# A helical minibinder against a Cardamine pentatricopeptide repeat protein

A binder for this site had to cover exposed aromatic and aliphatic side chains on the target's helices while also accommodating an acidic loop beside them. The target was a pentatricopeptide repeat-containing protein from Cardamine amara subsp. amara, possibly a single domain of it.

Target sequence: MRESGLEPDSATFVSVLSAFAQTGAISLGSWVHQYIVCEGIDLNVKLGTALINLYSRCGDVGKAREVFDKMKETNVAAWTAMISAYGTHGYGKEASITF

Starting 92-residue minibinder: SSLAELRERVEALVEEIEALLAASKSSKVRKRVRKEVKEEDVSDLSEEELEAMIEAYKAVLVVAAGTGDDYEKTVALLFRMARHRIRRLASQ

All structures were computed, and every effect on binding was a call based on how a prediction scored the interface, with nothing measured. Each design was made from the working design, the best so far, and compared with it. Replaced residues belong to the binder, and the partners they touch belong to the target.

## Helix 4 and the charged rim

The first design was R32Q+E55K+M81K. Binder Arg32 had sat near the like charge of target Arg2, Glu55 against Leu28 and Trp31, and Met81 against Trp31, Val32 and Tyr35. Predicted affinity fell. The binder adopted a different pose, with Lys55 touching Leu6 and forming a salt bridge to Asp9, while Gln32 and Lys81 had no stable partners. Putting charge in place of methionine on a hydrophobic patch was a plausible cause, though no replacement was isolated.

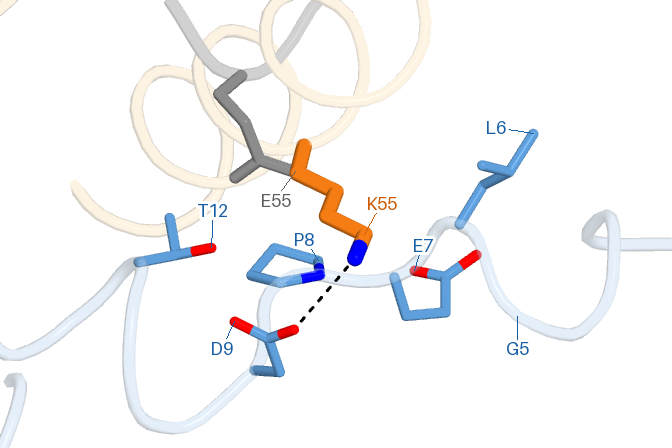
E55K near target Leu6 and Asp9, with the old binder laid onto the new pose (old side chain gray, new one orange, target residues blue). In every panel, a dashed line is a polar contact in that particular model; the text counts only contacts that most of the models share.

K35W+L77I changed a lysine with no regular target contact and a leucine resting on Pro8, Thr12 and Phe13. Computed binding dropped sharply, and the complex could not be placed reliably. Isoleucine branches closer to the backbone and may have fitted leucine's space poorly, but the bulky tryptophan could also have been responsible.

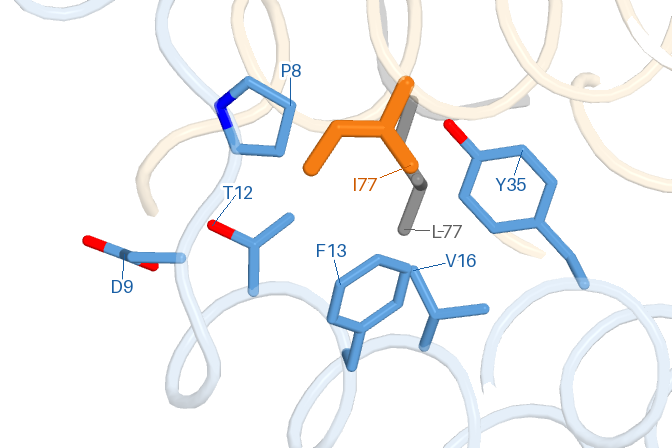
L77I with target Pro8, Thr12 and Phe13.

In K35E+R88V, the same lysine was replaced along with Arg88, which grazed target Cys38. The design ranked lower. Neither new residue held a contact, although binder Lys73 reached Gly5. The contacts did not explain the decline; removing positive charge near an acidic region was one possibility.

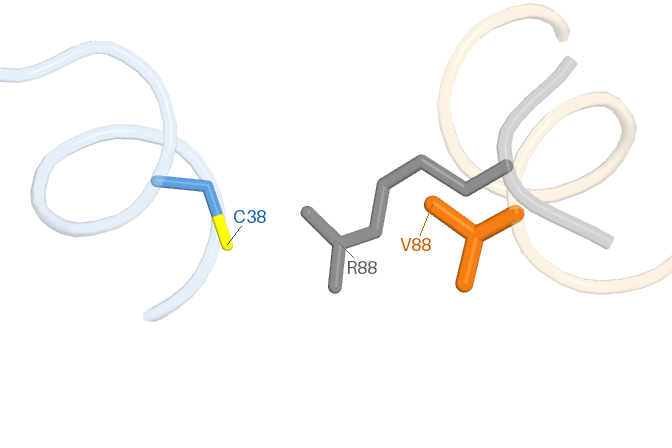
R88V beside target Cys38.

R32Q+A82V replaced the arginine near target Arg2 and an alanine lying against Trp31. Predicted affinity was far lower, with no dependable binding geometry. Valine may have crowded the tryptophan ring, but Gln32 could not be excluded as a cause. The starting sequence remained the working design.

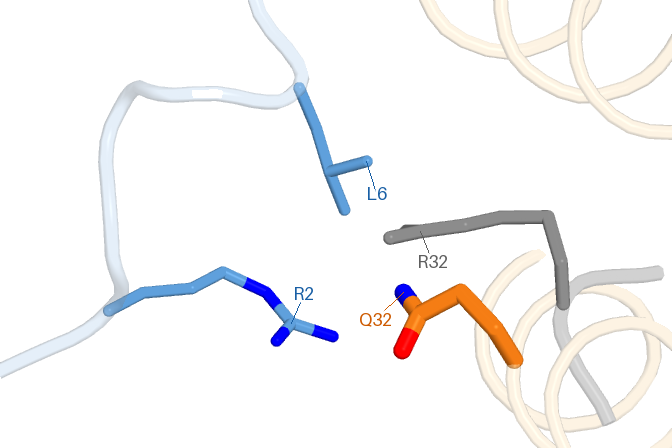
R32Q near target Arg2 and Leu6, with the variant laid onto the earlier design's pose.

## Helix 3 and the target's middle helices

V62I+G68V altered a valine touching Phe20, Thr23 and Leu28, and a loop glycine with no steady partner. Computed binding went up, and this became the working design. Ile62 lay against Phe20 and Thr23, Val68 brushed Ser15, and binder Lys73 gained contact with Leu6 and a salt bridge to Asp9. The larger isoleucine may have filled its hydrophobic patch better, although the replacements were not separated.

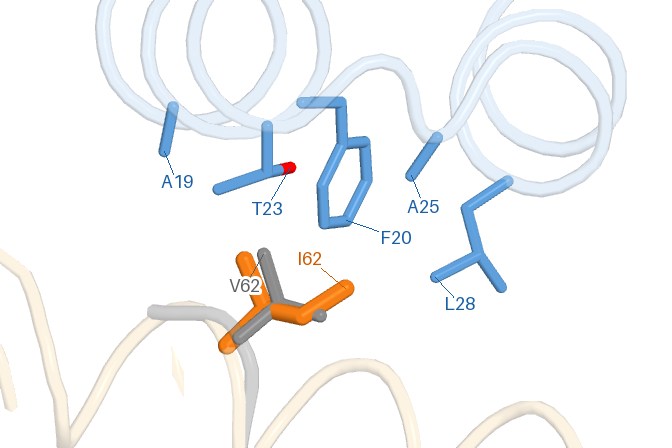
V62I among target Phe20, Thr23 and Leu28.

Next came I62D+E72D, affecting the isoleucine on Phe20 and Thr23 and a glutamate touching Leu6. Predicted affinity fell steeply. Asp62 contacted Phe20, Thr23 and Leu28 and hydrogen-bonded to Thr23, while both Asp72 and binder Lys73 were out of contact with Leu6. The hydrogen bond probably could not repay the cost of stripping water from a carboxylate, and the lost Leu6 packing may have added to the penalty.

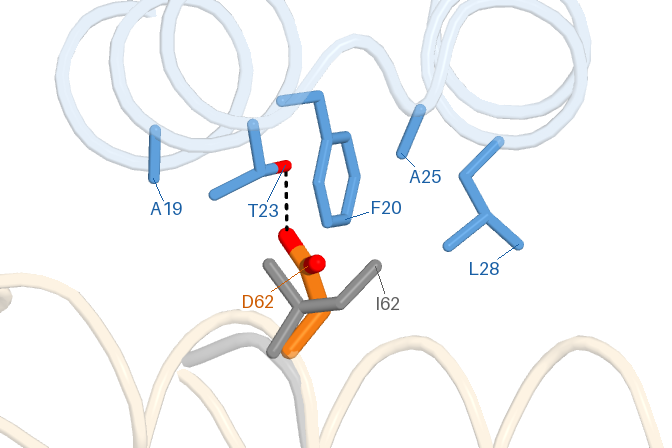
I62D among target Phe20, Thr23 and Leu28.

K58Y+V68K replaced residues in light contact with Leu28 and Ser15, respectively. The ranking was essentially unchanged. Tyr58 settled against Leu28, Lys68 had no stable partner, and binder Lys73 lost Leu6 and Asp9. Gains and losses may have cancelled, but the result also suggested that Val68 was dispensable.

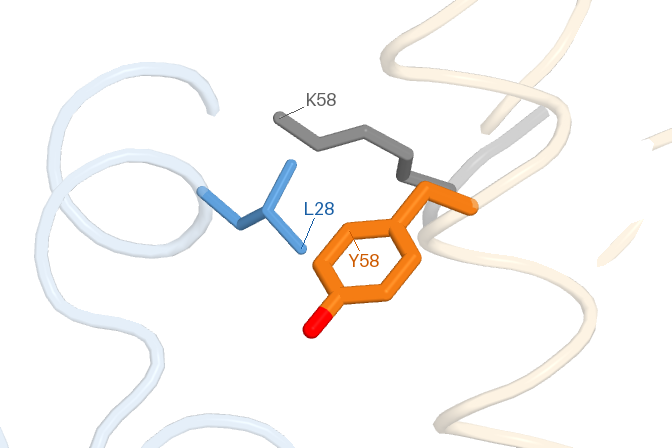
K58Y next to target Leu28.

E55D+G66M shortened the glutamate on Leu28 and Trp31 and added a side chain where glycine had made no consistent contact. Predicted affinity rose, and both replacements entered the working design. Asp55 kept the same partners and Met66 reached Ala19 and Gln22, although binder Ala59 lost Leu28. Covering more target surface was a likely benefit, and replacing glycine may also have steadied helix 3. The contribution of Asp55 remained unknown.

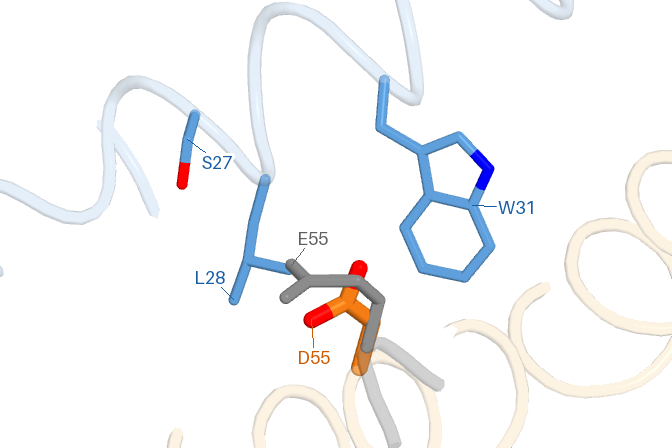
E55D with target Ser27, Leu28 and Trp31.

## The edges of the site

L3K+R88Q changed a helix 1 leucine with no target partner and the arginine skimming Cys38. Computed binding held level. Lys3 made no contact and Gln88 still skimmed Cys38, which suggested that position 88 did not need a positive charge.

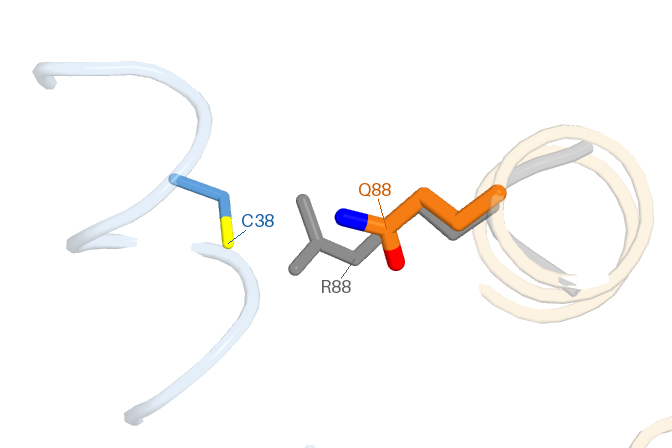
R88Q beside target Cys38.

In M66V+K73Q, the old methionine had touched Ala19 and Gln22, and the lysine had touched Leu6 and paired with Asp9. Predicted affinity stayed about the same. Val66 retained Ala19, and Gln73 hydrogen-bonded to Thr12. Binder Arg32 and Lys35 lost salt bridges to Glu3 and Glu72 left Leu6, while binder His84 and Arg88 gained packing against Glu39 and Cys38. The rim appeared able to trade one set of contacts for another.

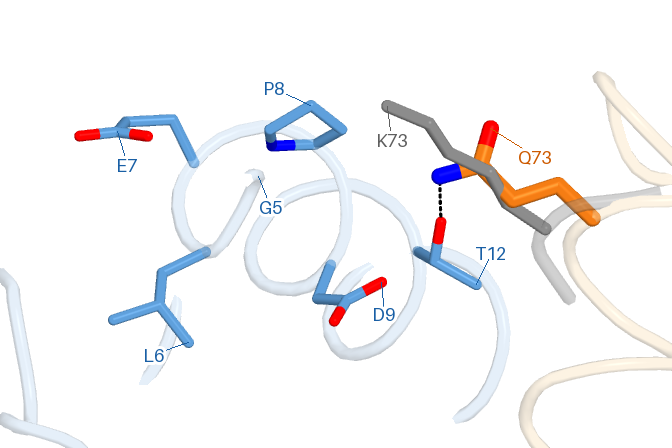
K73Q near target Leu6, Asp9 and Thr12.

A52G+R88K replaced an alanine at the edge of Trp31 and the arginine at the edge of Cys38. This design ranked lower. Gly52 lost the tryptophan, whereas Lys88 kept its light contact. Since glutamine had been tolerated at 88, the likelier cause was glycine, which removed a methyl group and may have loosened the helix.

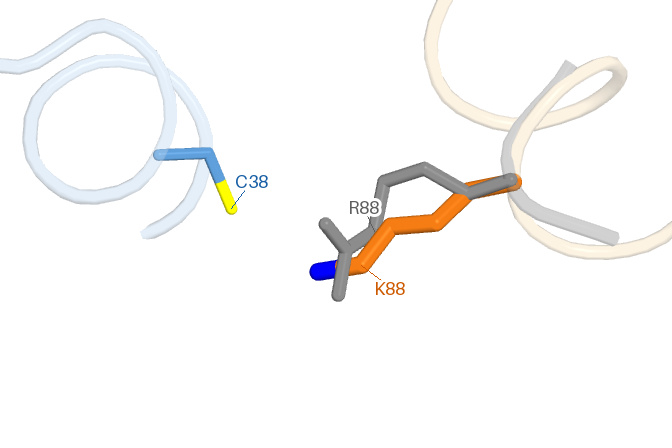
R88K beside target Cys38.

## Around Phe20 and Trp31

A59I+E72N enlarged the alanine facing Phe20 and neutralized the glutamate on Leu6. Computed binding went down heavily, and the prediction gave no trustworthy arrangement of the chains. Isoleucine may have been too large for the space beside Phe20, though Asn72 could have contributed.

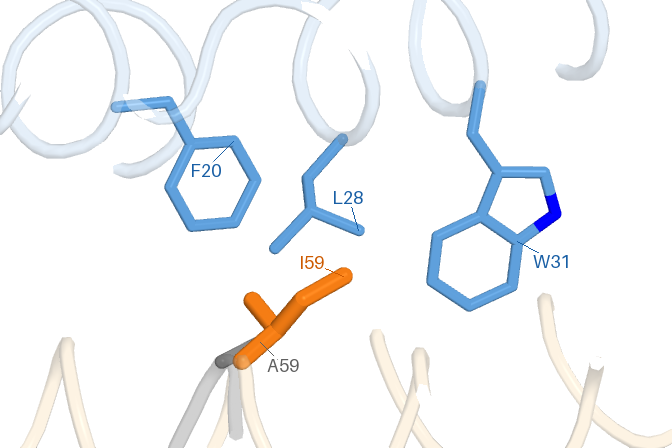
A59I with target Phe20, Leu28 and Trp31.

A52G+A59D replaced the alanines that brushed Trp31 and rested on Phe20, respectively. Predicted affinity was much lower. Gly52 had no partner, and Asp59 lay against Leu28 and Trp31. Binder Val63 and Met66 gained Phe20, but Asp55 lost Leu28 and the salt bridges to Glu3 disappeared. The drop exceeded that of the earlier Gly52 design, suggesting an added penalty for a carboxylate among hydrophobic side chains.

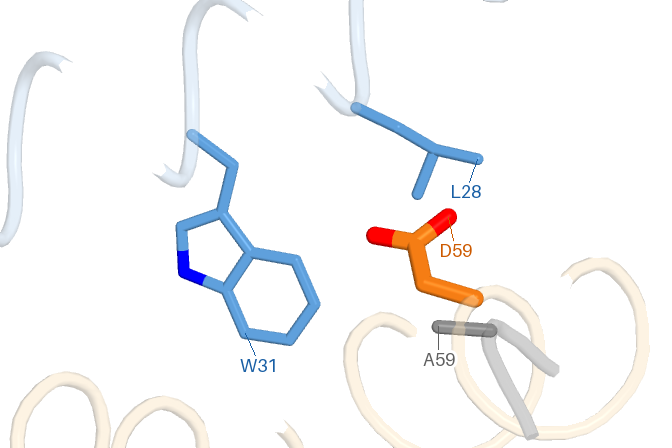
A59D near target Leu28 and Trp31, with the old binder laid onto the new pose.

L78V+M81W changed a leucine lightly touching Val16, Phe20 and Trp31, and the methionine lying on Trp31, Val32 and Tyr35. The design ranked far lower and yielded no reliable complex. A rigid indole may not have fitted where flexible methionine did, and valine would have shortened the reach of position 78.

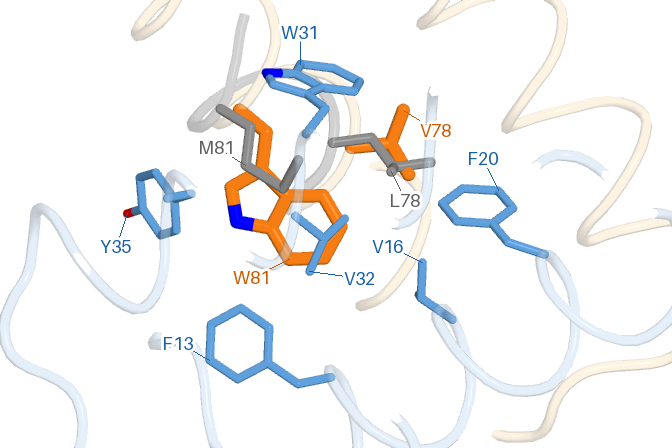
M81W and L78V with target Phe20, Trp31, Val32 and Tyr35.

With A56L+A59G, an alanine grazing Trp31 grew and the alanine on Phe20 shrank. Predicted affinity hardly moved. Leu56 still only grazed Trp31, Gly59 lightly touched Phe20 and Leu28, and binder Leu78 now rested on Phe20. The neighboring leucine may have compensated for the missing methyl group.

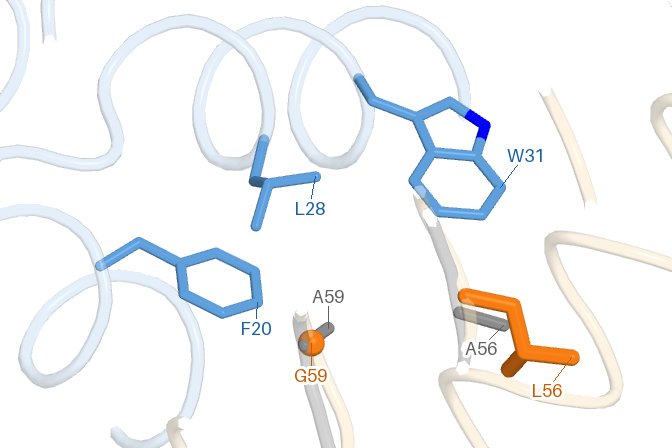
A59G and A56L with target Phe20, Leu28 and Trp31.

A56V+A82G involved alanines that both faced Trp31, Ala56 loosely and Ala82 closely. Computed binding was comparable to the working design's. Val56 pressed against the ring and Gly82 only skimmed it. Binder Asp55 lost Trp31, and His84 lost its hydrogen bond to Glu39. Packing around the tryptophan seemed to have been redistributed without net benefit.

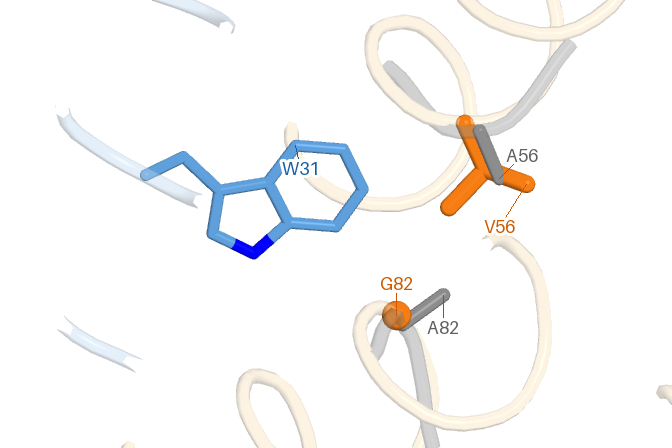
A56V and A82G around target Trp31.

A59G+A64I+T74A replaced the alanine on Phe20, an alanine with no target contact, and a threonine in light contact with Thr12 and Val16. Predicted affinity was higher, making this the working design. Gly59 brushed Phe20 and Leu28, Ile64 had no partner, and Ala74 kept the threonine's light contacts. Binder Leu77 gained Tyr35 and Leu78 gained Phe20. The Glu3 salt bridges were lost, as was the close approach of binder Arg80 to the like-charged Arg2. Smaller side chains may have let helix 4 seat more closely, but Gly59 had brought no gain alongside Leu56, so no single replacement could be credited.

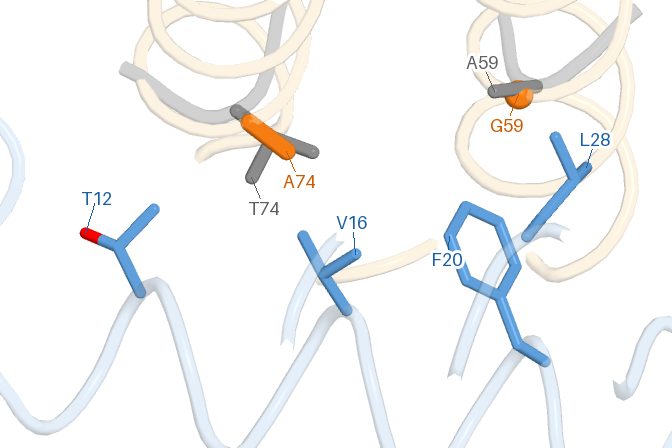
A59G and T74A with target Thr12, Val16, Phe20 and Leu28.

E11R+A56L reversed a helix 1 charge with no target partner and enlarged the alanine at the margin of Trp31. The ranking stayed level. Arg11 made no contact and Leu56 again only brushed the ring, so the extra bulk apparently added little useful packing.

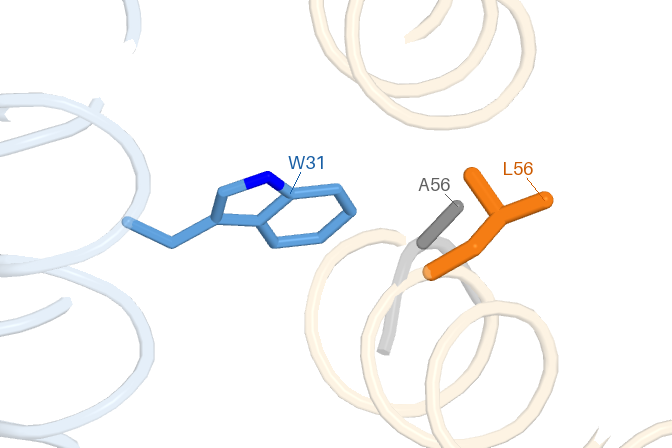
A56L beside target Trp31.

## The assembled interface

The best design carried E55D+A59G+V62I+A64I+G66M+G68V+T74A. It ranked far higher than the start, and its interface was predicted with confidence.

Final sequence: SSLAELRERVEALVEEIEALLAASKSSKVRKRVRKEVKEEDVSDLSEEELEAMIDAYKGVLIVIAMTVDDYEKAVALLFRMARHRIRRLASQ

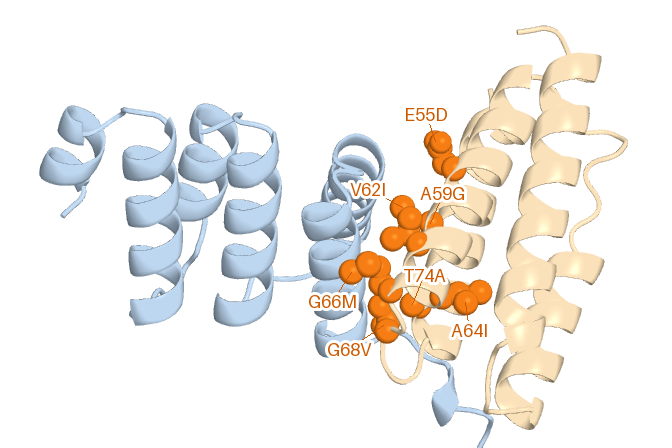
The whole final complex, with the target pale blue, the binder pale orange and side chains that differ from the start as orange spheres.

The predictions favored a hydrophobic center built on binder helices 3 and 4. Leu77 covered target Pro8, Thr12, Phe13 and Tyr35, Leu78 met Phe20, and flexible Met81 spanned Trp31, Val32 and Tyr35. Ile62 and Met66 extended the nonpolar surface over Ala19, Phe20, Gln22 and Thr23, with valine also tolerated at 66. Small residues suited binder positions 59, 74 and 82, while Asp55 and Arg85 flanked target Trp31.

At the rim, the predictions favored long polar side chains. Binder Lys73 paired with Asp9, Arg80 paired with Glu7, and His84 hydrogen-bonded to Glu39, while Arg32, Glu72 and Lys73 lay against Leu6. Individual rim contacts could be exchanged at little computed cost.

Designs ranked lower when they placed charge at binder positions 59, 62 or 81, added bulk at 59, 81 or 82, shortened or rebranched the leucines at 77 and 78, or put glycine at 52. Each of these came with other replacements, so the cautions were inferences, but together they favored a snug, uncharged center with charges kept at its edge.